# Tuning a minibinder against a DUF4240 protein

The target is a DUF4240 domain-containing protein from Streptosporangiaceae, possibly just one domain of it. Its binding site spans helices and loops where aspartates and glutamates mix with aromatic and other nonpolar residues.

Target sequence: MEINEFWDLIERSRAVTSDLQARTVWLEERLAEGSVDDVLDFSMFKHQLDLRTFTWSLWGATSVMANGFYSDASFDYFREWLIGLGRDVYERVVDDPDSLADLAEVQELAAKSGTVIPDIPEWEDLVMVPYNAYEAITGADDVDAEDALDQYNELWGEPRGDGWDFRDKEETRRRLPRLYALFNENS

The starting design, a helical minibinder of 68 residues: MLSRYQREFIPYLLAHGLLPDAAAFLAYLLAPVRPGDDYRRTRRRNRRAPRLYLRFRRRMRRRRRRRR

Modelled complex:
Amino acid sequence: MEINEFWDLIERSRAVTSDLQARTVWLEERLAEGSVDDVLDFSMFKHQLDLRTFTWSLWGATSVMANGFYSDASFDYFREWLIGLGRDVYERVVDDPDSLADLAEVQELAAKSGTVIPDIPEWEDLVMVPYNAYEAITGADDVDAEDALDQYNELWGEPRGDGWDFRDKEETRRRLPRLYALFNENS
Amino acid sequence: MLSRYQREFIPYLLAHGLLPDAAAFLAYLLAPVRPGDDYRRTRRRNRRAPRLYLRFRRRMRRRRRRRR
Repeated sequence: MEINEFWDLIERSRAVTSDLQARTVWLEERLAEGSVDDVLDFSMFKHQLDLRTFTWSLWGATSVMANGFYSDASFDYFREWLIGLGRDVYERVVDDPDSLADLAEVQELAAKSGTVIPDIPEWEDLVMVPYNAYEAITGADDVDAEDALDQYNELWGEPRGDGWDFRDKEETRRRLPRLYALFNENS
Repeated sequence: MLSRYQREFIPYLLAHGLLPDAAAFLAYLLAPVRPGDDYRRTRRRNRRAPRLYLRFRRRMRRRRRRRR
């Protein structure tokens, strides 16, 4: 599998359905029709994309969207959701996290901000797709799938870039002006 | 909000005597992460629990499929 085939699968899954549970099943079934090597390559490409999103700027952006809530888990599953938006959106947001302000899903979230518990977009189940596909192809149990795939699910070190205290509103506005205005200055 | 699997995993860890792993997974889900000195300590503490969680999810999925 090549990187263009990875993105083709992601983007086709988005075209098939808007329901993340159904998208997850569709991806698992398409990967299970291929080889073990295709599952390994899918996991490797997803891991490379996960690494590129591991930045303080993007984490700060999720904190703005979540009204100050910014756990490891929320950031991990948000980055999976971001991959799910397809190549063009992914590349734009990785290059400039403030461009999240242009996304309709983010604008809709901002319109609800301050009335309900923050509920940023997350796609936890995408993490499971290669593990479930591996099991479907090989009949393998837990240990075999982990031995093959866990190397593609590890992050080392700290997020890249200059971190800041996400509770510092002045600094956050300076770093993410469009996203901050969208969630805090109510347009 | 916690997913169904996330809510089920804490009691699972406690029932198997894995209190440090349950505490680490709760921190992974809920604890704010701050840049600087505390991040490395927080991230090290969280690394094991997410891997155990993925294993838990696969086991639960297989059990539910066998009941069908």

Every structure and binding verdict here comes from computation, not measurement.

## 1. Tyr53Glu

Binder Tyr53, in helix 3, rests against target Glu124 and hydrogen-bonds to it. Is the Tyr53Glu variant a stronger binder than the starting design?

No, it is predicted to be far weaker, with no reliable bound arrangement. Placing one carboxylate beside another probably turns a favorable contact into repulsion. Tyr53 stays.

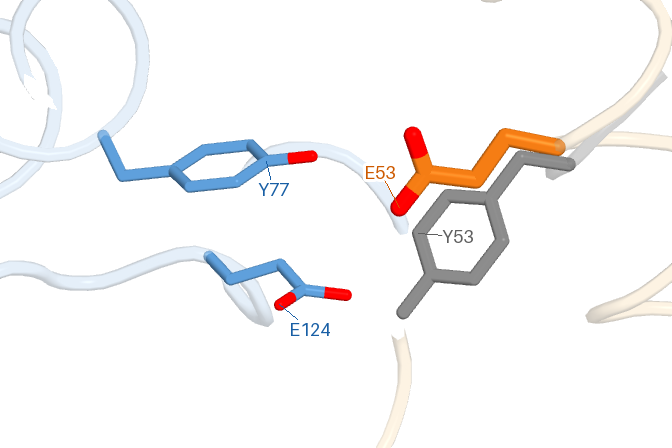
Tyr53Glu overlaid on the earlier pose near target Tyr77 and Glu124, with the old side chain gray, the new one orange and target residues blue. Throughout, dashed lines are the polar contacts of just the one model drawn; a bond that most other predictions lack is treated as absent in the text.

## 2. Leu29Ser/Leu30Glu/Arg55Tyr

In binder helix 2, Leu29 makes a backbone hydrogen bond to target Ser71, and Leu30 grazes target Phe69 and Ser71. In helix 3, Arg55 lies against target Asp142 and forms a salt bridge with Glu146. Does Leu29Ser/Leu30Glu/Arg55Tyr bind more tightly than the best design so far?

No, far less tightly in the prediction, which cannot place it confidently. Losing a salt bridge and adding negative charge near an acidic surface could both contribute. All three changes are dropped.

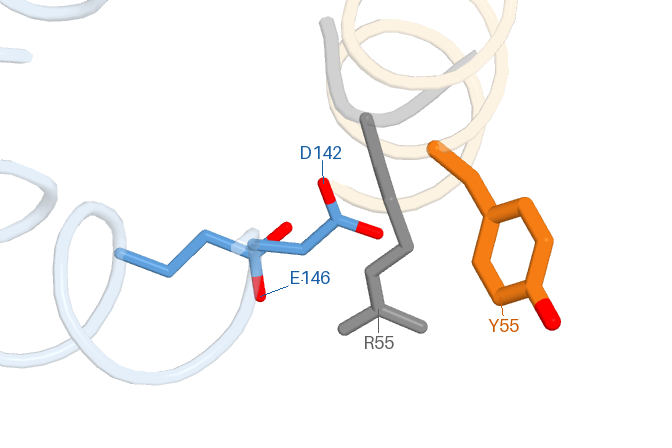
Arg55Tyr overlaid on the earlier pose, with target Asp142 and Glu146.

## 3. Pro50Phe

Binder Pro50 sits within helix 3 and has no lasting contact with the target. Does Pro50Phe improve, impair or maintain binding?

It improves predicted binding and becomes the best design so far. Phe50 lightly touches target Tyr77, Val127 and Asn153. Binder Tyr28 gains a hydrogen bond to target Tyr77 and binder Arg43 a salt bridge to target Asp76, though binder Arg40 loses its bridge to target Glu158. Since proline disrupts helices, its removal may matter as much as the new ring.

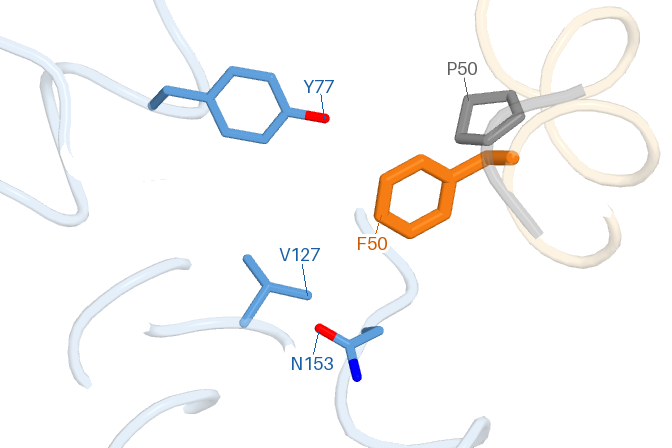
Pro50Phe with target Tyr77, Val127 and Asn153.

## 4. Leu29Val/Thr42Val/Tyr53Arg

Binder Leu29 and Tyr53 hydrogen-bond to target Ser71 and Glu124 respectively, while Thr42, in helix 3, skims target Asp72. Does Leu29Val/Thr42Val/Tyr53Arg do anything to binding?

Yes, it greatly weakens predicted binding and is set aside. Val29 keeps the backbone bond and meets target Ala73, Val42 still skims Asp72, and Arg53 pairs with Glu124. However, binder Ser3 and Gln6 lose their hydrogen bonds to that glutamate. Arginine may displace them, although the valines could also be responsible.

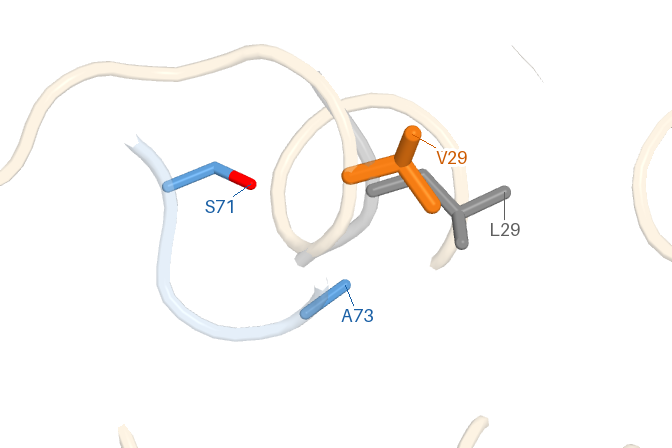
Leu29Val with target Ser71 and Ala73.

## 5. Met1Glu/Arg40Ser/Arg61Leu

Met1, at the binder's tip, brushes target Asp119. In helix 3, Arg40 rests on target Gly157, and Arg61 pairs with target Glu28 while leaning on Asn132. Is Met1Glu/Arg40Ser/Arg61Leu a stronger binder?

No, it is computed to be much weaker and is discarded. Glu1 finds no steady partner, Ser40 still meets Gly157, and Leu61 only grazes Asn132. The lost salt bridge and reduced positive charge are plausible causes, though neither is isolated.

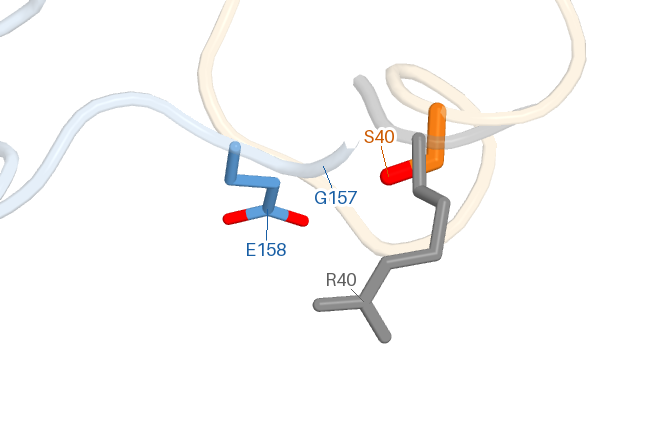
Arg40Ser with target Gly157 and Glu158.

## 6. Leu30Ile

Binder Leu30 makes only glancing contact with target Phe69 and Ser71. Does Leu30Ile bind more tightly than the best design so far?

No, it is predicted to bind about as tightly, so leucine remains. Ile30 brushes target Tyr70 and Ser71. Exchanging similar nonpolar side chains at the interface's edge probably disturbs little.

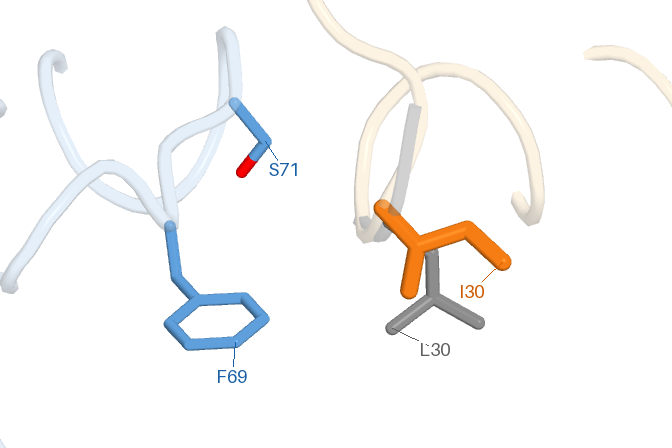
Leu30Ile with target Phe69 and Ser71.

## 7. Leu29Lys

Binder Leu29 holds target Ser71 through a backbone hydrogen bond. Is Leu29Lys likely to improve, impair or maintain binding?

It is expected to impair binding severely and is not kept. Lys29 preserves the bond, meets target Ala73 and gains a salt bridge to target Glu122, while binder Tyr28 loses its hydrogen bond to target Tyr77. These contacts do not readily explain so large a drop.

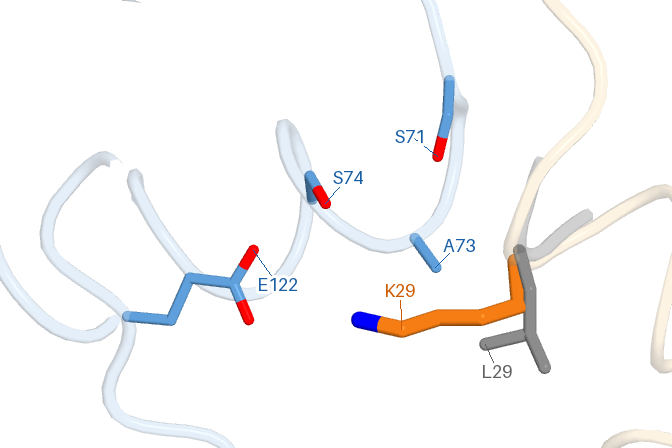
Leu29Lys with target Ser71, Ala73, Ser74 and Glu122.

## 8. Arg51Leu/Arg61Lys/Arg62Gln

Along binder helix 3, Arg51 forms salt bridges with target Asp150 and Glu154, Arg61 with target Glu28, and Arg62 with target Glu135 and Asp142. Does Arg51Leu/Arg61Lys/Arg62Gln affect binding at all?

Yes, it weakens modelled binding, so the arginines stay. Leu51 rests on Asp150, Gln62 hydrogen-bonds to Glu135, and Lys61 keeps the Glu28 bridge but leaves target Asn132. Trading charge pairs for neutral contacts probably suits this acidic patch poorly.

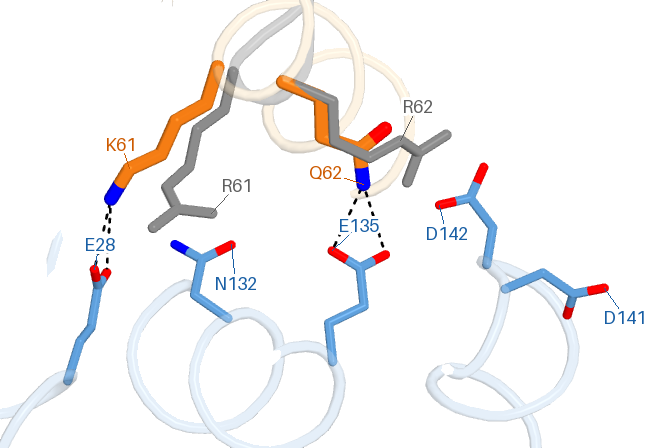
Arg62Gln and Arg61Lys with target Glu28, Asn132, Glu135 and Asp142.

## 9. Arg61Gln

Binder Arg61 lies against target Asn132 and reaches target Glu28 with its charged tip. Is the Arg61Gln variant a stronger binder?

No, the prediction is far weaker, and Arg61 is retained. Gln61 hydrogen-bonds to Asn132, but the salt bridge disappears, and binder Leu54 loses its packing against target Tyr131. Positive charge seems useful here, which fits the milder loss in the design containing Lys61.

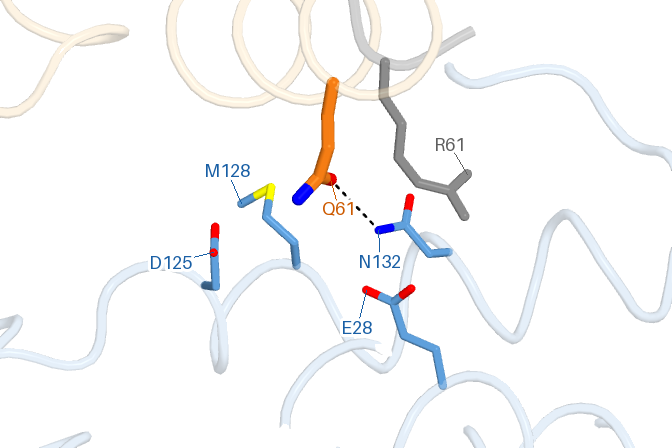
Arg61Gln with target Glu28, Asp125, Met128 and Asn132.

## 10. Tyr5Glu/Ala31Gly/Leu54Ala

Binder Tyr5, in helix 1, has no steady target contact, and loop residue Ala31 grazes target Ser71 and Asp72. Leu54, in helix 3, nestles against target Val127 and Tyr131. Does Tyr5Glu/Ala31Gly/Leu54Ala hold the target more tightly?

No, much less tightly by prediction, and it is dropped. Gly31 makes only light contacts, while Glu5 and Ala54 make no lasting ones. Alanine appears too short for the nonpolar patch, though a looser loop or the added negative charge may also count.

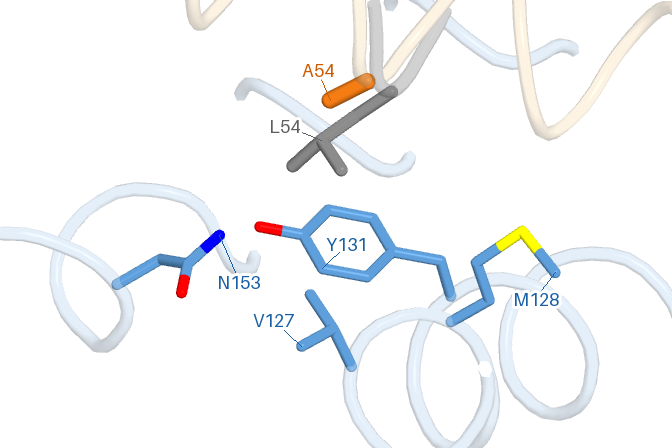
Leu54Ala with target Val127, Met128, Tyr131 and Asn153.

## 11. Tyr39Leu

Binder Tyr39, early in helix 3, lies against target Trp59, Glu158 and Pro159. Should Tyr39Leu improve, impair or maintain binding?

It is predicted to roughly maintain it, so tyrosine stays. Leu39 contacts target Trp56 and Glu158, suggesting that one bulky side chain's packing can substitute for another's.

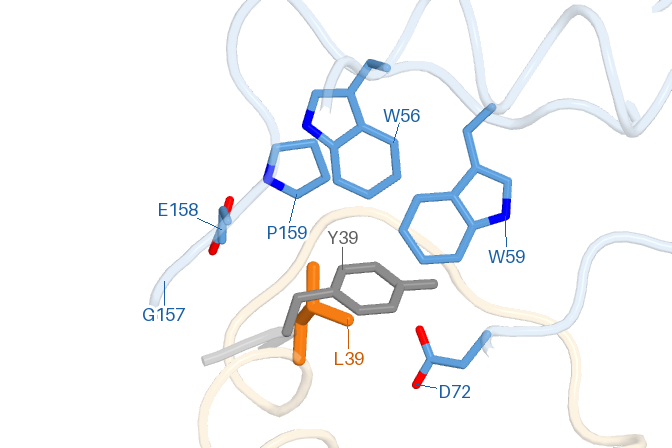
Tyr39Leu with target Trp56, Trp59, Glu158 and Pro159.

## 12. Gln6Lys/Arg40Asn/Arg57Asn

Binder Gln6, in helix 1, hydrogen-bonds to target Glu124. In helix 3, Arg40 meets target Gly157, and Arg57 lies across target Met128 while pairing with Glu124 and Asp125. Does Gln6Lys/Arg40Asn/Arg57Asn make any difference?

Yes, predicted binding falls sharply, no dependable complex emerges, and the changes are discarded. Disruption around target Glu124 is a plausible cause, since short, neutral asparagine cannot replace Arg57's salt bridges, but no single change can be blamed.

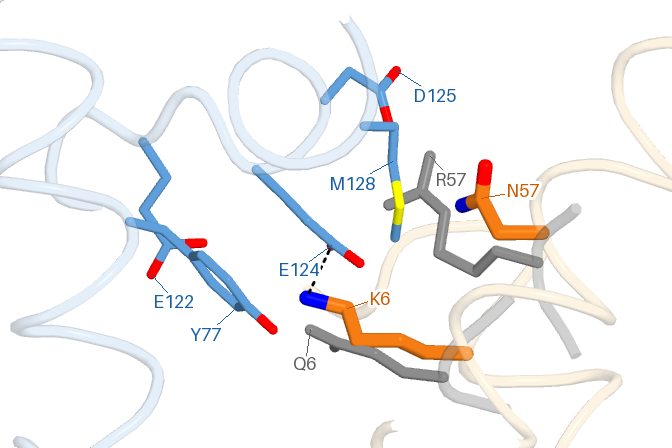
Arg57Asn and Gln6Lys with target Glu122, Glu124, Asp125 and Met128.

## 13. Ala31Phe

Binder Ala31, in the loop after helix 2, just reaches target Ser71 and Asp72. Does Ala31Phe make a stronger binder?

No, it makes a far weaker one in the prediction, with no trustworthy placement on the target. The large ring may crowd the interface or reshape the loop. Alanine remains.

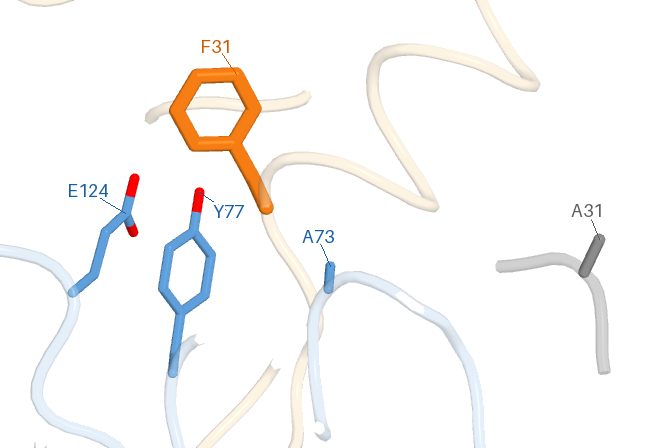
Ala31Phe overlaid on the earlier pose, with target Ala73, Tyr77 and Glu124.

## 14. Arg43Met/Arg61Asn/Arg62Lys

In binder helix 3, Arg43 pairs with target Asp72 and Asp76 and hydrogen-bonds to target Leu155's backbone. Arg61 pairs with target Glu28, and Arg62 with target Glu135 and Asp142. Does Arg43Met/Arg61Asn/Arg62Lys bind more tightly than the best design so far?

No, it is modelled to bind far less tightly and is not adopted. Met43 merely rests on Leu155, Asn61 hydrogen-bonds to target Asn132, and Lys62 preserves its position's salt bridges. Losing the charge at 61 echoes Arg61Gln, although the other changes may contribute.

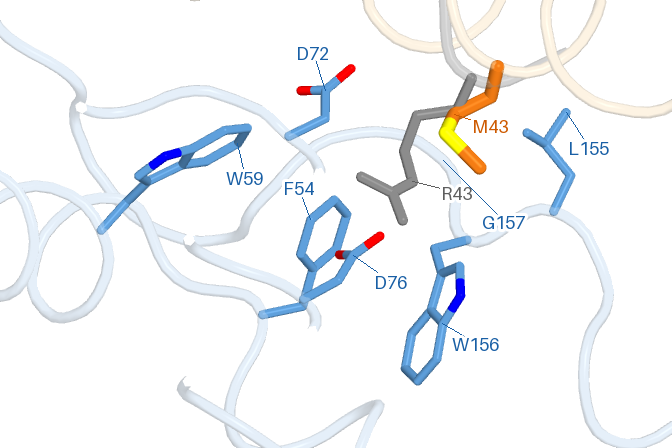
Arg43Met with target Asp72, Asp76 and Leu155.

## 15. Arg43Gln

Binder Arg43 links target Asp72 and Asp76 to the target loop carrying Leu155. Would Arg43Gln alone improve, impair or maintain binding?

It leaves predicted binding about the same, so arginine stays. Gln43 gives up the salt bridges, but hydrogen-bonds to the backbones of target Leu155 and Gly157 and lies against Trp156. These loop contacts probably compensate for the missing charge.

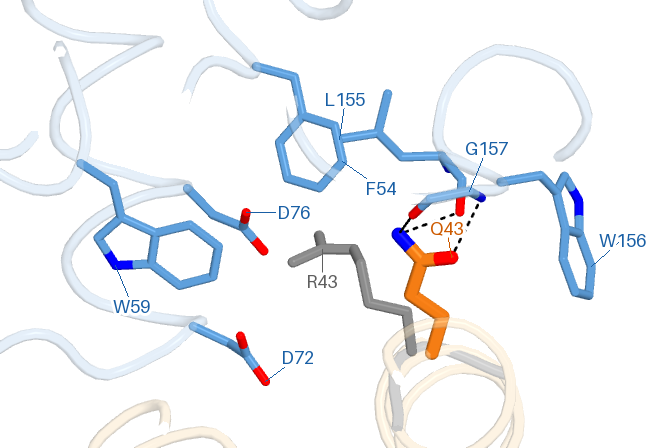
Arg43Gln with target Asp72, Asp76, Leu155, Trp156 and Gly157.

## 16. Leu30Phe/Tyr53Phe/Leu54Val

Binder Leu30 skims target Phe69 and Ser71, Tyr53 leans on and hydrogen-bonds to target Glu124, and Leu54 meets target Val127 and Tyr131. Does Leu30Phe/Tyr53Phe/Leu54Val do anything to binding?

Yes, it strengthens predicted binding and becomes the best design so far. Phe30 grazes target Tyr70 and Ser71, Phe53 still rests on Glu124, and Val54 meets target Met128 and Tyr131. Binder Arg47 takes over from Arg43 in pairing with target Asp76. Helix 3 may seat better, but the credit belongs to the three changes together.

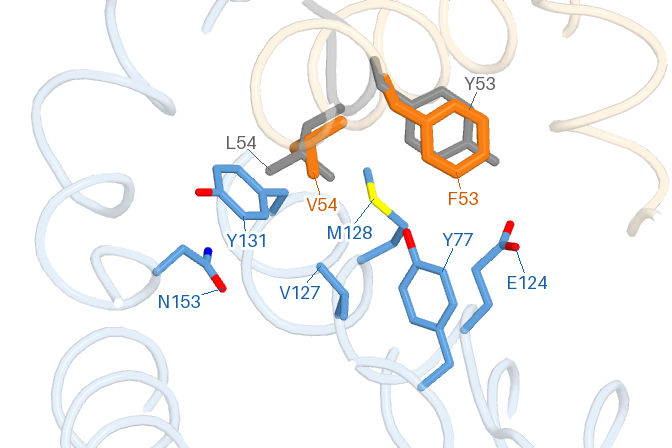
Leu54Val and Tyr53Phe with target Glu124, Val127, Met128 and Tyr131.

## 17. Leu19Arg/Tyr39Phe/Asn46Ser

Binder Leu19, in helix 2, has no lasting target contact. In helix 3, Tyr39 now rests on target Glu158, and Asn46 hydrogen-bonds to target Asp72. Is Leu19Arg/Tyr39Phe/Asn46Ser a stronger binder?

No, it is predicted to be far weaker, lacks a convincing bound structure and is dropped. Arginine might disturb the binder's own fold, or serine might fall short of Asp72, but the effects cannot be separated.

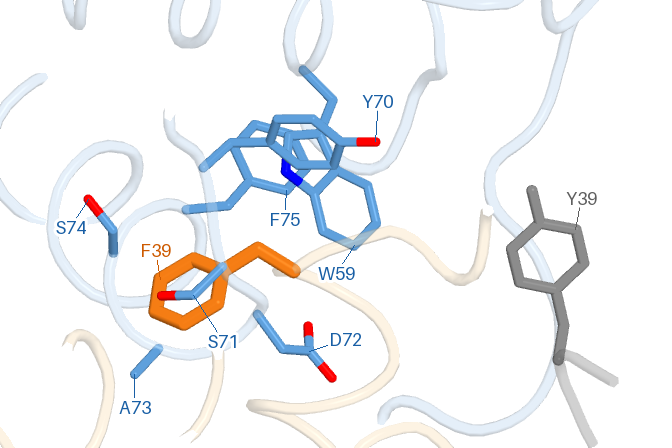
Tyr39Phe overlaid on the earlier pose, with target Trp59, Tyr70 and Asp72.

## 18. Phe9Met/Tyr39Phe/Arg43Tyr

Binder Phe9, in helix 1, has no steady target partner, and Tyr39 meets target Glu158. Binder Arg43 touches target Phe54, pairs with Asp72 and bonds to Leu155's backbone. Does Phe9Met/Tyr39Phe/Arg43Tyr bind more tightly?

No, far less tightly by computation, with its position unresolved, and it is discarded. A rigid ring at 43 may fit poorly where flexible arginine and glutamine do. Tyr39Phe also appears in the previous design, but is never tested alone.

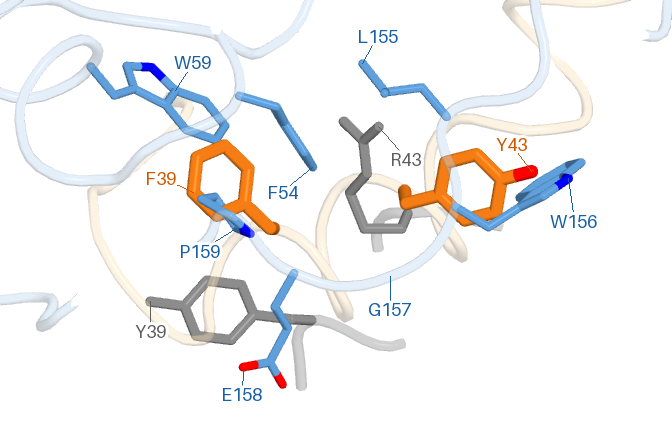
Tyr39Phe and Arg43Tyr overlaid on the earlier pose, with target Phe54, Trp59, Leu155 and Glu158.

## What does this target want from a binder?

The best design overall is design 16, carrying Leu30Phe/Pro50Phe/Tyr53Phe/Leu54Val. Its predicted binding is far better than the starting design's, and its interface is modelled confidently.

Final sequence: MLSRYQREFIPYLLAHGLLPDAAAFLAYLFAPVRPGDDYRRTRRRNRRAFRLFVRFRRRMRRRRRRRR

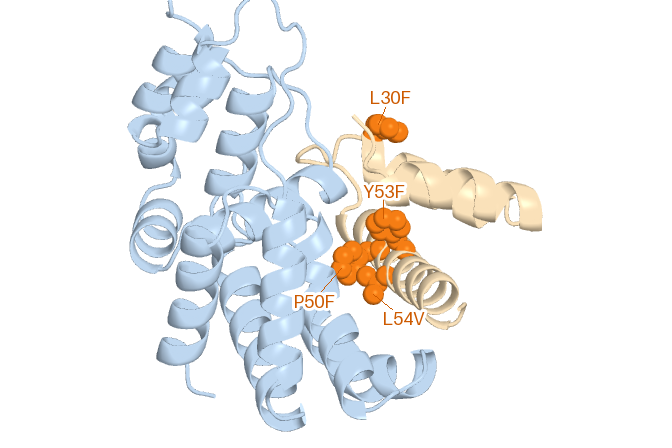
The final complex, with the target pale blue, the binder pale orange and side chains that differ from the start as orange spheres.

The predictions favor a positively charged helix 3. Binder Arg47, Arg55, Arg57, Arg58, Arg59 and Arg62 meet an acidic surface formed by target Asp76, Glu124, Asp125, Glu135, Asp142 and Glu146. Arginine is also favored at binder position 61, although it ends up contacting target Asn132 without the Glu28 bridge. Position 43 accepts arginine or glutamine, both of which bond to the target's backbone.

Amid these charges, the predictions favor nonpolar packing: binder Phe50 against target Val127 and Asn153, an aromatic ring at 53 against target Glu124, and valine or leucine at 54 against target Tyr131. Binder Tyr28 and Leu29 add backbone bonds to target Ala73 and Ser71, while binder positions 30 and 39 tolerate some bulky nonpolar alternatives.

In the binder, the predictions argue against proline at 50, glutamate at 53, lysine at 29, a large ring at 31 and neutral replacements at 61. They also caution against judging a change by one new salt bridge, since designs that gain one at 29 or 53 still lose much of their predicted binding.